The target is a GLPGLI family protein from Odoribacteraceae. Its site combines a patch of β-strands, including an edge available for backbone pairing, with a long helix that presents both hydrophobic and charged side chains. The binder is a 67-residue minibinder with one helix and a small sheet. All structures and binding outcomes here are computed, not measured.

Target sequence: MKALLLSLLFFLSVGKLLGQQPYYKYGETTHGKKTSYHVSQDSLFVIMEKIEGHPIMKPVRLQNINNKHDLFDNKKFQRKNGRMLLEYPMTTAEIVYRHLKQEMEALLDAKLGISIHMLANRQGDIVEISFLIWDHPAWQAIPPDTFYMIEQEIKKKIKLADPESFNEDYIYAVTDISFFGTQKELLEEEKKMKELSKEFYIYEQNRRKMREKRESRK

Starting binder: MLSLFRLTAFVARILKFLEDDGDDDDEIEVKLPDYVYDIIKTPDGKYKVSVTEGDDEVELVFKFPPN

At the start, the binder's helix sets Phe5 against the target's strands and lays Phe10, Ile14 and Phe17 around target Phe200 on the long helix. Binder Val61, in the fourth strand, pairs its backbone with target Ile47. Each design is made from the best one so far, the parent sequence.

The first design combines p.Thr8Ile, p.Asp21Glu and p.Lys63Asn. On the binder's helix, Thr8 grazes target Met57 and Asp21 forms salt bridges with target Arg207 and Arg211; on the fourth strand, Lys63 brushes target Ser43, Leu44 and Phe45. The variant is predicted to bind far more tightly than the parent sequence, and all three mutations are kept. Ile8 packs against target Val46 and Trp134, Glu21 reaches target Arg208 and Arg211, and Asn63 makes a backbone hydrogen bond with target Phe45. Better hydrophobic burial and longer strand pairing plausibly help, but no single mutation can take the credit.

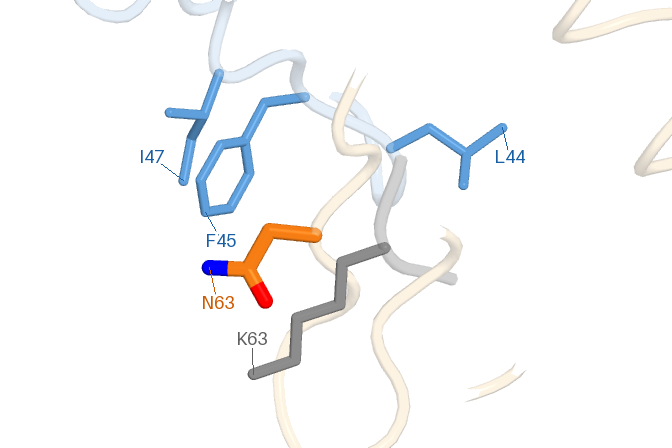
The p.Lys63Asn site, with the old side chain gray, the new one orange, and target Leu44, Phe45 and Ile47 blue. Dashes in these pictures mark polar contacts in a single prediction; the text goes by what most predictions agree on, which may be fewer bonds.

Next come p.Lys16Leu, p.Glu59Asp and p.Phe62Leu. Helical Lys16 has no persistent partner, while in the fourth strand Glu59 lies against target Lys50, near target Glu49, and Phe62 rests on target Val46. Together, the mutations make predicted binding far worse. No reliable bound arrangement emerges, so contacts cannot tell us which is responsible.

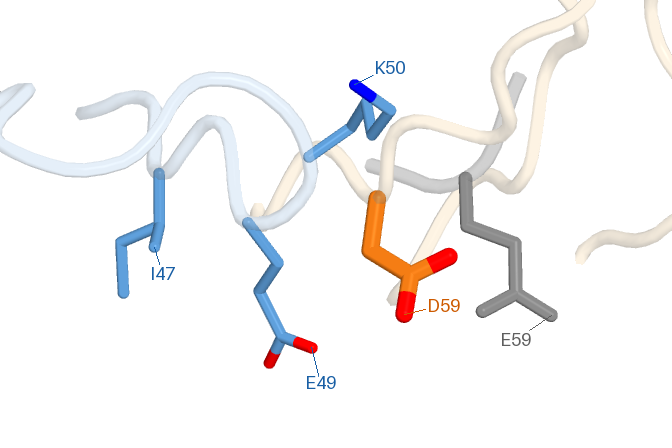
The p.Glu59Asp site with target Ile47, Glu49 and Lys50.

The mutation p.Ala12Arg replaces a helical alanine that just reaches target Leu44. In the prediction, this form performs on a par with the parent sequence, which stays in place, as it does after any tie. Arginine also only skims Leu44, so its extra length apparently buys nothing.

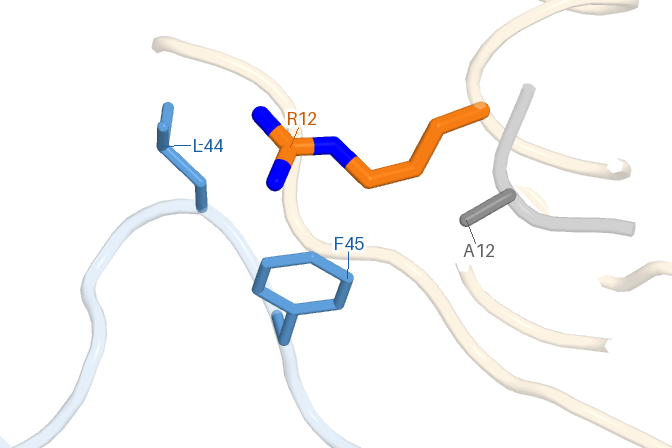
The p.Ala12Arg site with target Leu44 and Phe45.

In the binder's tail, p.Phe64Ile changes a residue that leans on target Leu44. The modelled variant looks like neither a better nor a worse binder than the parent sequence. Isoleucine keeps the contact, suggesting that it does not require an aromatic ring.

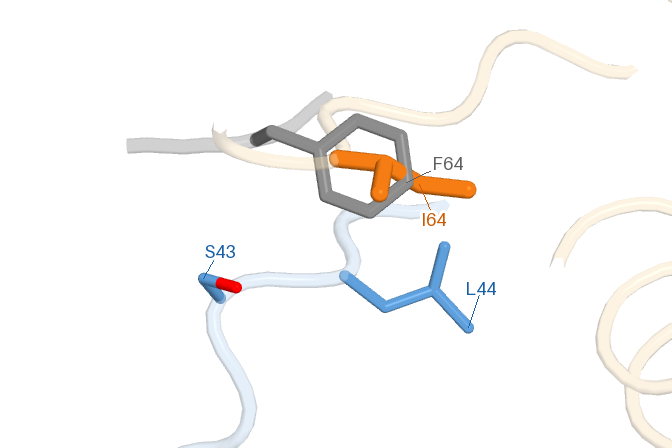
The p.Phe64Ile site with target Ser43 and Leu44.

Pairing p.Glu21Leu with p.Phe64Ile alters both that Leu44 contact and the glutamate bridging target Arg208 and Arg211. When these enter the parent sequence, predicted binding is greatly weakened, and the binder cannot be placed with confidence. Since p.Phe64Ile alone is neutral, the likely cause is Leu21, which offers the arginines no countercharge.

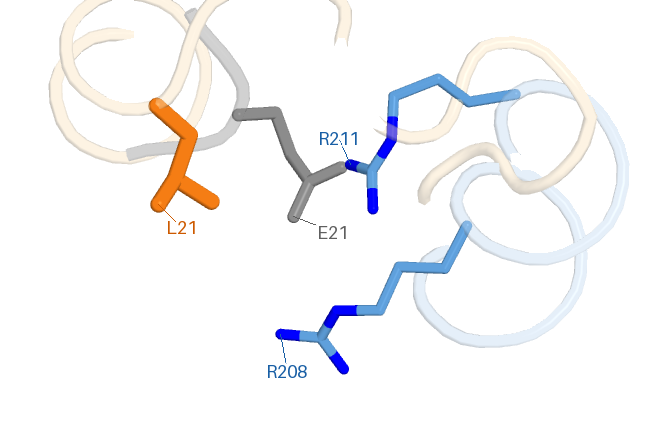
The p.Glu21Leu site with target Arg208 and Arg211, the variant superposed on the earlier design's pose.

Another design carries p.Val61Tyr and p.Pro65Thr. Val61 pairs with the backbone of target Ile47, and Pro65, in the tail, touches target Ser43. Carrying both, the binder is expected to be severely impaired in binding relative to the parent sequence. There is no trustworthy complex to inspect. A bulky tyrosine might disturb the strand pairing, or losing proline might loosen the tail.

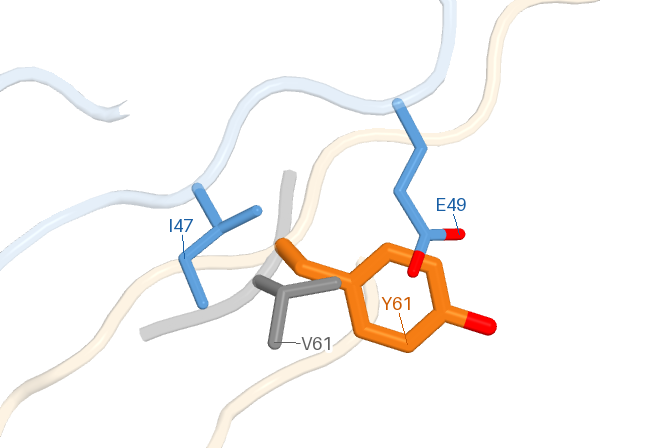
The p.Val61Tyr site with target Ile47 and Glu49, the variant superposed on the earlier design's pose.

With p.Phe5Ile, the change falls early in the helix, where Phe5 contacts target Leu112, Gly113, Ile114, Trp134, Asp176 and Ser178. This variant should, by prediction, bind far less tightly than the parent sequence. It finds no convincing placement. Probably the shorter, β-branched isoleucine cannot cover the surface that a flat ring does.

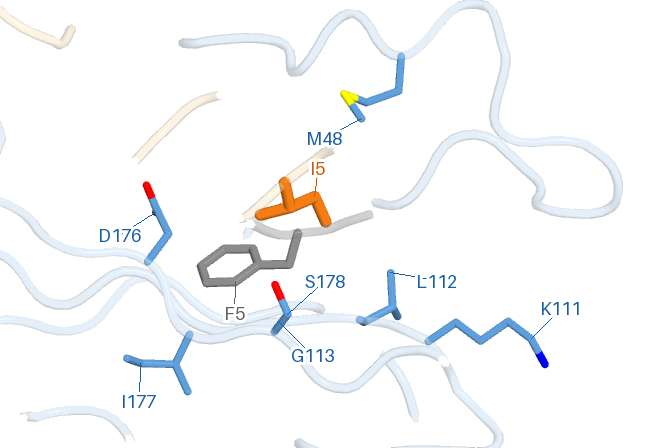
The p.Phe5Ile site with target Met48, Lys111, Leu112, Gly113, Asp176, Ile177 and Ser178.

The following design joins p.Phe5Ile to p.Glu21Asp and p.Lys48Gly. Phe5 sits by target Trp134, Glu21 pairs with the target arginines, and Lys48, in the third strand, grazes target Glu49. The set makes computed binding far worse, again without a dependable complex. Losing the ring is probably explanation enough, so we learn little about the other two mutations.

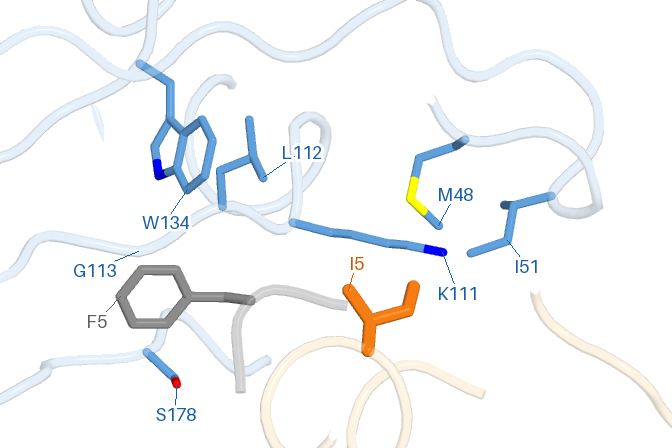
The p.Phe5Ile site with target Met48, Ile51, Lys111, Leu112, Gly113, Trp134 and Ser178, the variant superposed on the earlier design's pose.

Now take p.Ala9Met, p.Ala12Arg and p.Glu59Asp. The two helical alanines lightly touch target Asp176 and Leu44, respectively, and Glu59 rests on target Lys50. This form is predicted to perform about as well as the parent sequence. Met9 reaches target Leu132, Trp134 and Asp176, Arg12 forms a salt bridge with target Asp42, and Asp59 bonds to the backbone of target Glu49. Costs may offset these gains: Arg12 approaches target Arg61, Asp59 remains near a like charge, and binder Ile8 leaves Trp134.

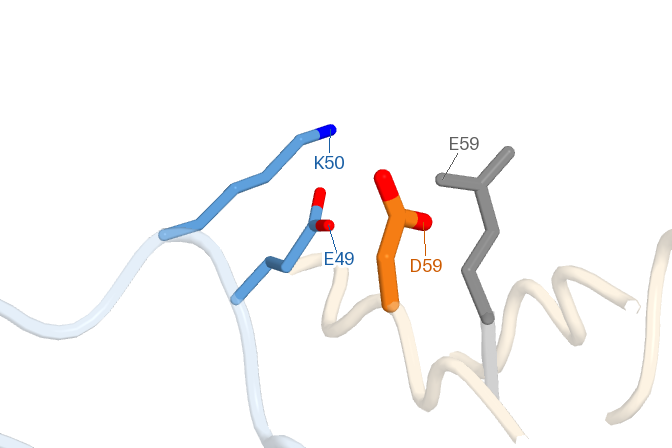
The p.Glu59Asp site with target Glu49 and Lys50.

In the sheet, p.Glu29Thr, p.Glu59Asp and p.Phe62Leu replace residues that, respectively, graze target Tyr203 and lie against target Lys50 and Val46. As modelled, the variant looks no stronger or weaker a binder than the parent sequence. Each new residue touches the same partner only faintly. Because the mutations at 59 and 62 are tolerated here, suspicion for the second design's result falls on p.Lys16Leu, although contacts do not explain why.

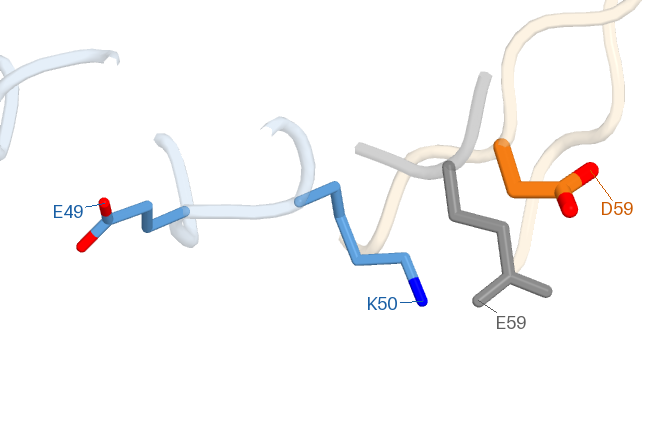
The p.Glu59Asp site in this design, with target Glu49 and Lys50.

The mutation p.Phe5Tyr adds a hydroxyl to the ring lying against target Gly113, Trp134 and their neighbours. When it is introduced, predicted binding is essentially unchanged. Tyrosine retains most of the packing and hydrogen-bonds to target Ser115. Set beside isoleucine, this suggests that the ring is what matters.

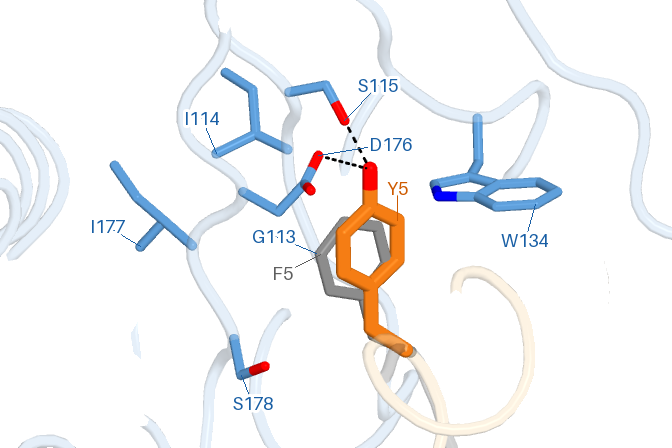
The p.Phe5Tyr site with target Gly113, Ile114, Ser115, Trp134, Asp176, Ile177 and Ser178.

Next are p.Pro33Ala and p.Glu59Asn. Pro33, in a loop, contacts target Glu199, while Glu59 sits on target Lys50 close to target Glu49. Carrying both, the binder is improved in predicted binding and becomes the parent sequence. Ala33 now meets target Glu195, and binder Asp34 is no longer close to Glu199. Asn59 keeps the Lys50 contact without placing a charge beside Glu49. Reduced repulsion between acids is a reasonable explanation, though neither mutation is tested alone.

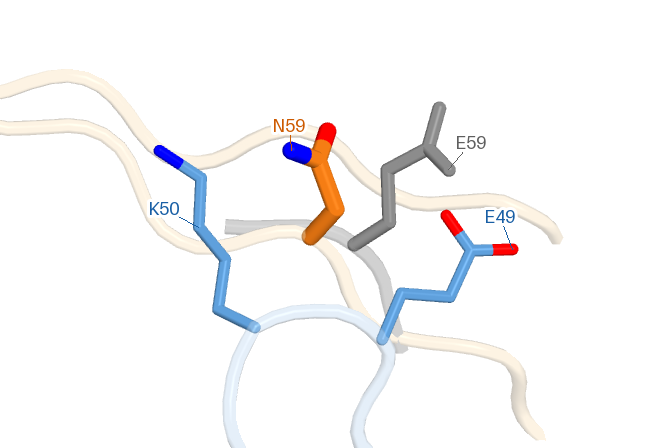
The p.Glu59Asn site with target Glu49 and Lys50.

On this background, p.Ala9Met alone lengthens the helical residue that scarcely reaches target Asp176. The variant is expected to bind more tightly than the parent sequence, and it is carried forward. Met9 packs against Asp176, and binder Phe5 regains a contact with target Leu112 lost in the previous step. The flexible side chain probably fills spare room. In the earlier combination, its companions or the different background may have masked that benefit.

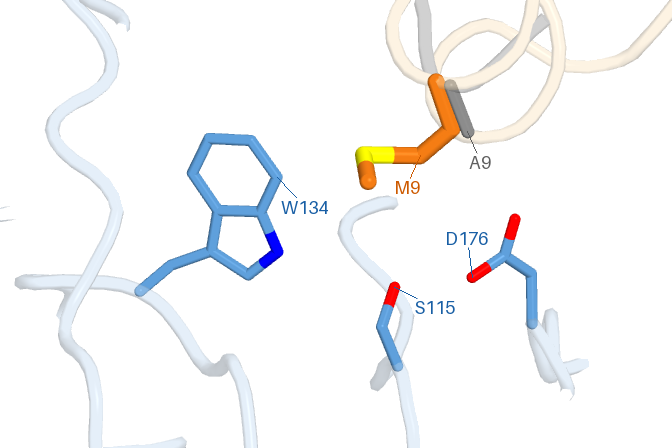
The p.Ala9Met site with target Ser115, Trp134 and Asp176.

Another design combines p.Phe5Asp, p.Leu32Lys and p.Lys48Phe. Phe5 occupies its patch by target Trp134 and Asp176, Leu32 in the first strand contacts target Glu199, Phe200 and Tyr203, and Lys48 has no lasting partner. These mutations make modelled binding far worse, leaving no well-defined complex. Putting charges into two packed positions is the likely problem, particularly an acid near Asp176, but their effects cannot be separated.

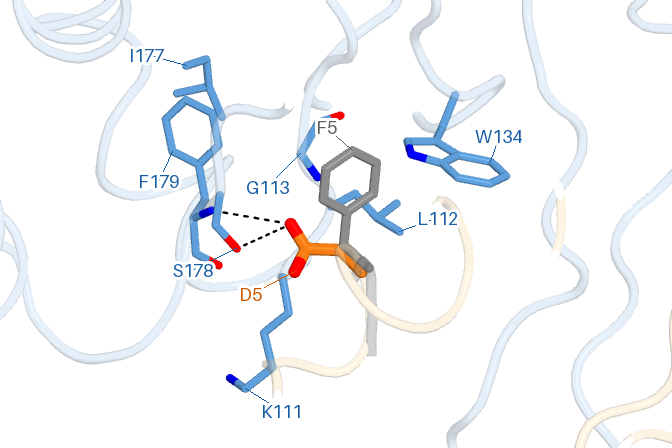
The p.Phe5Asp site with target Lys111, Leu112, Gly113, Trp134, Ile177, Ser178 and Phe179.

Near the amino terminus, p.Leu2Asn replaces a leucine lying along target Glu189, Lys192, Met193 and Leu196. In the computation, this form performs level with the parent sequence. Asparagine keeps Glu189 and Lys192 but gives up the hydrophobic partners, so that packing seems dispensable.

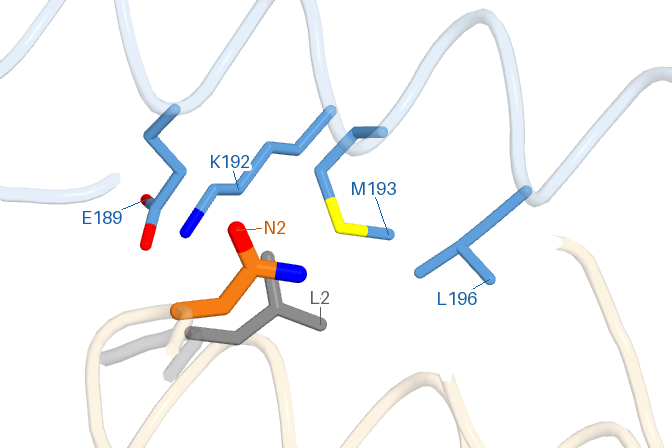
The p.Leu2Asn site with target Glu189, Lys192, Met193 and Leu196.

The pair p.Tyr37Phe and p.Leu60Asp changes the second and fourth strands, where Tyr37 brushes target Leu196 and Leu60 rests against target Met48. The predicted variant looks like a worse binder than the parent sequence. Neither new residue holds a contact, and binder Asn63 loses its backbone bond to target Phe45. Aspartate is a poor strand former and a poor partner for methionine, so it may loosen this edge, though p.Tyr37Phe could contribute.

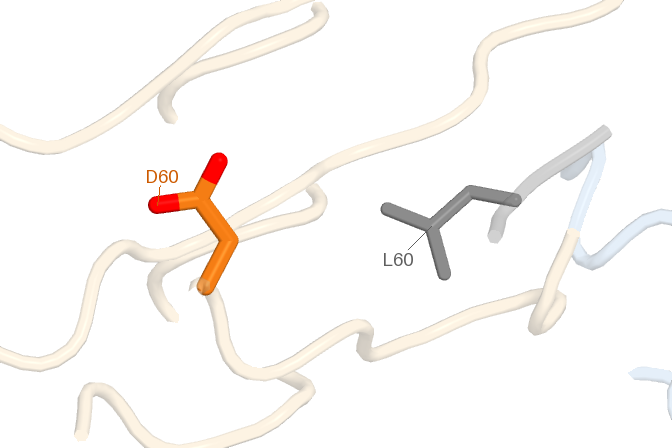
The p.Leu60Asp site, with the old binder superposed on the new pose and no target residue near enough to draw.

The mutation p.Met1Trp enlarges the terminal residue, which only glances off target Lys192. When it is introduced into the parent sequence, computed binding stays about the same. Tryptophan makes the same marginal contact, presumably because this end has little surface to settle on.

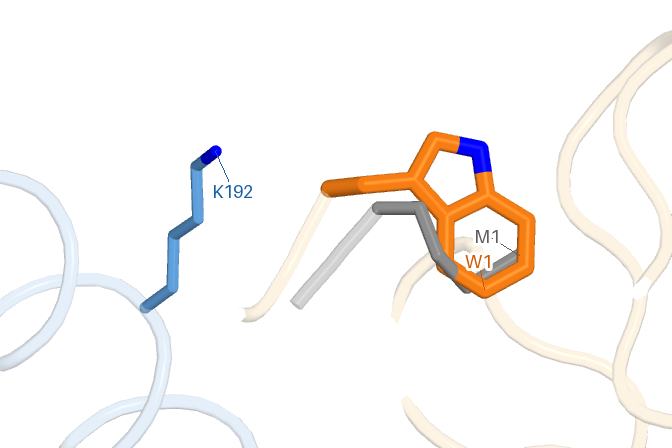
The p.Met1Trp site with target Lys192.

The best design overall carries p.Thr8Ile, p.Ala9Met, p.Asp21Glu, p.Pro33Ala, p.Glu59Asn and p.Lys63Asn, and is predicted to bind far better than the start, with a confidently modelled interface.

Final binder: MLSLFRLIMFVARILKFLEDEGDDDDEIEVKLADYVYDIIKTPDGKYKVSVTEGDDEVNLVFNFPPN

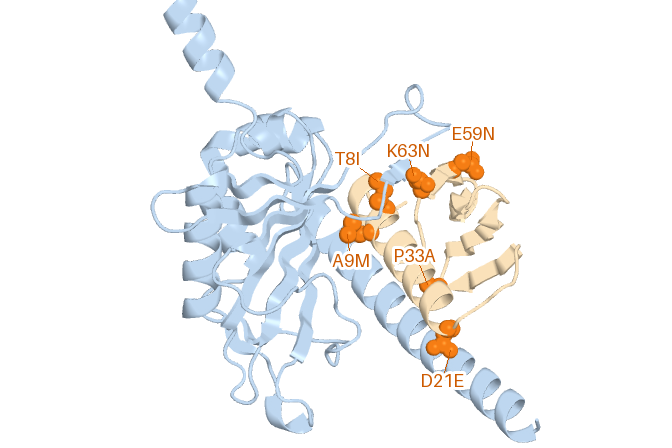
The whole final complex, with the target pale blue, the binder pale orange and the side chains that differ from the start as orange spheres.

Against the target's strands, the predictions favor an aromatic ring, phenylalanine or tyrosine, at binder position 5, supported by hydrophobic residues such as Ile8 and Met9. Along the target's helix, binder Phe10, Ile14, Phe17 and Leu32 cover the area around target Phe200, and binder Arg6 pairs with target Glu190, although none of these is tested individually. Binder position 21 is best kept acidic, with glutamate facing target Arg208 and Arg211.

At the sheet edge, the predictions favor backbone pairing of binder Val61 and Asn63 with target Ile47 and Phe45, a hydrophobic residue at binder position 60, and neutral Asn59 in combination with Ala33 in the binder's loop. Binder positions 1, 2, 12 and 64 tolerate the substitutions tried without gain. The predictions argue against losing the ring at 5 or the acid at 21 and, less certainly because the mutations come in groups, against charges at 32 or 60, leucine at 16, and tyrosine at 61 together with threonine at 65.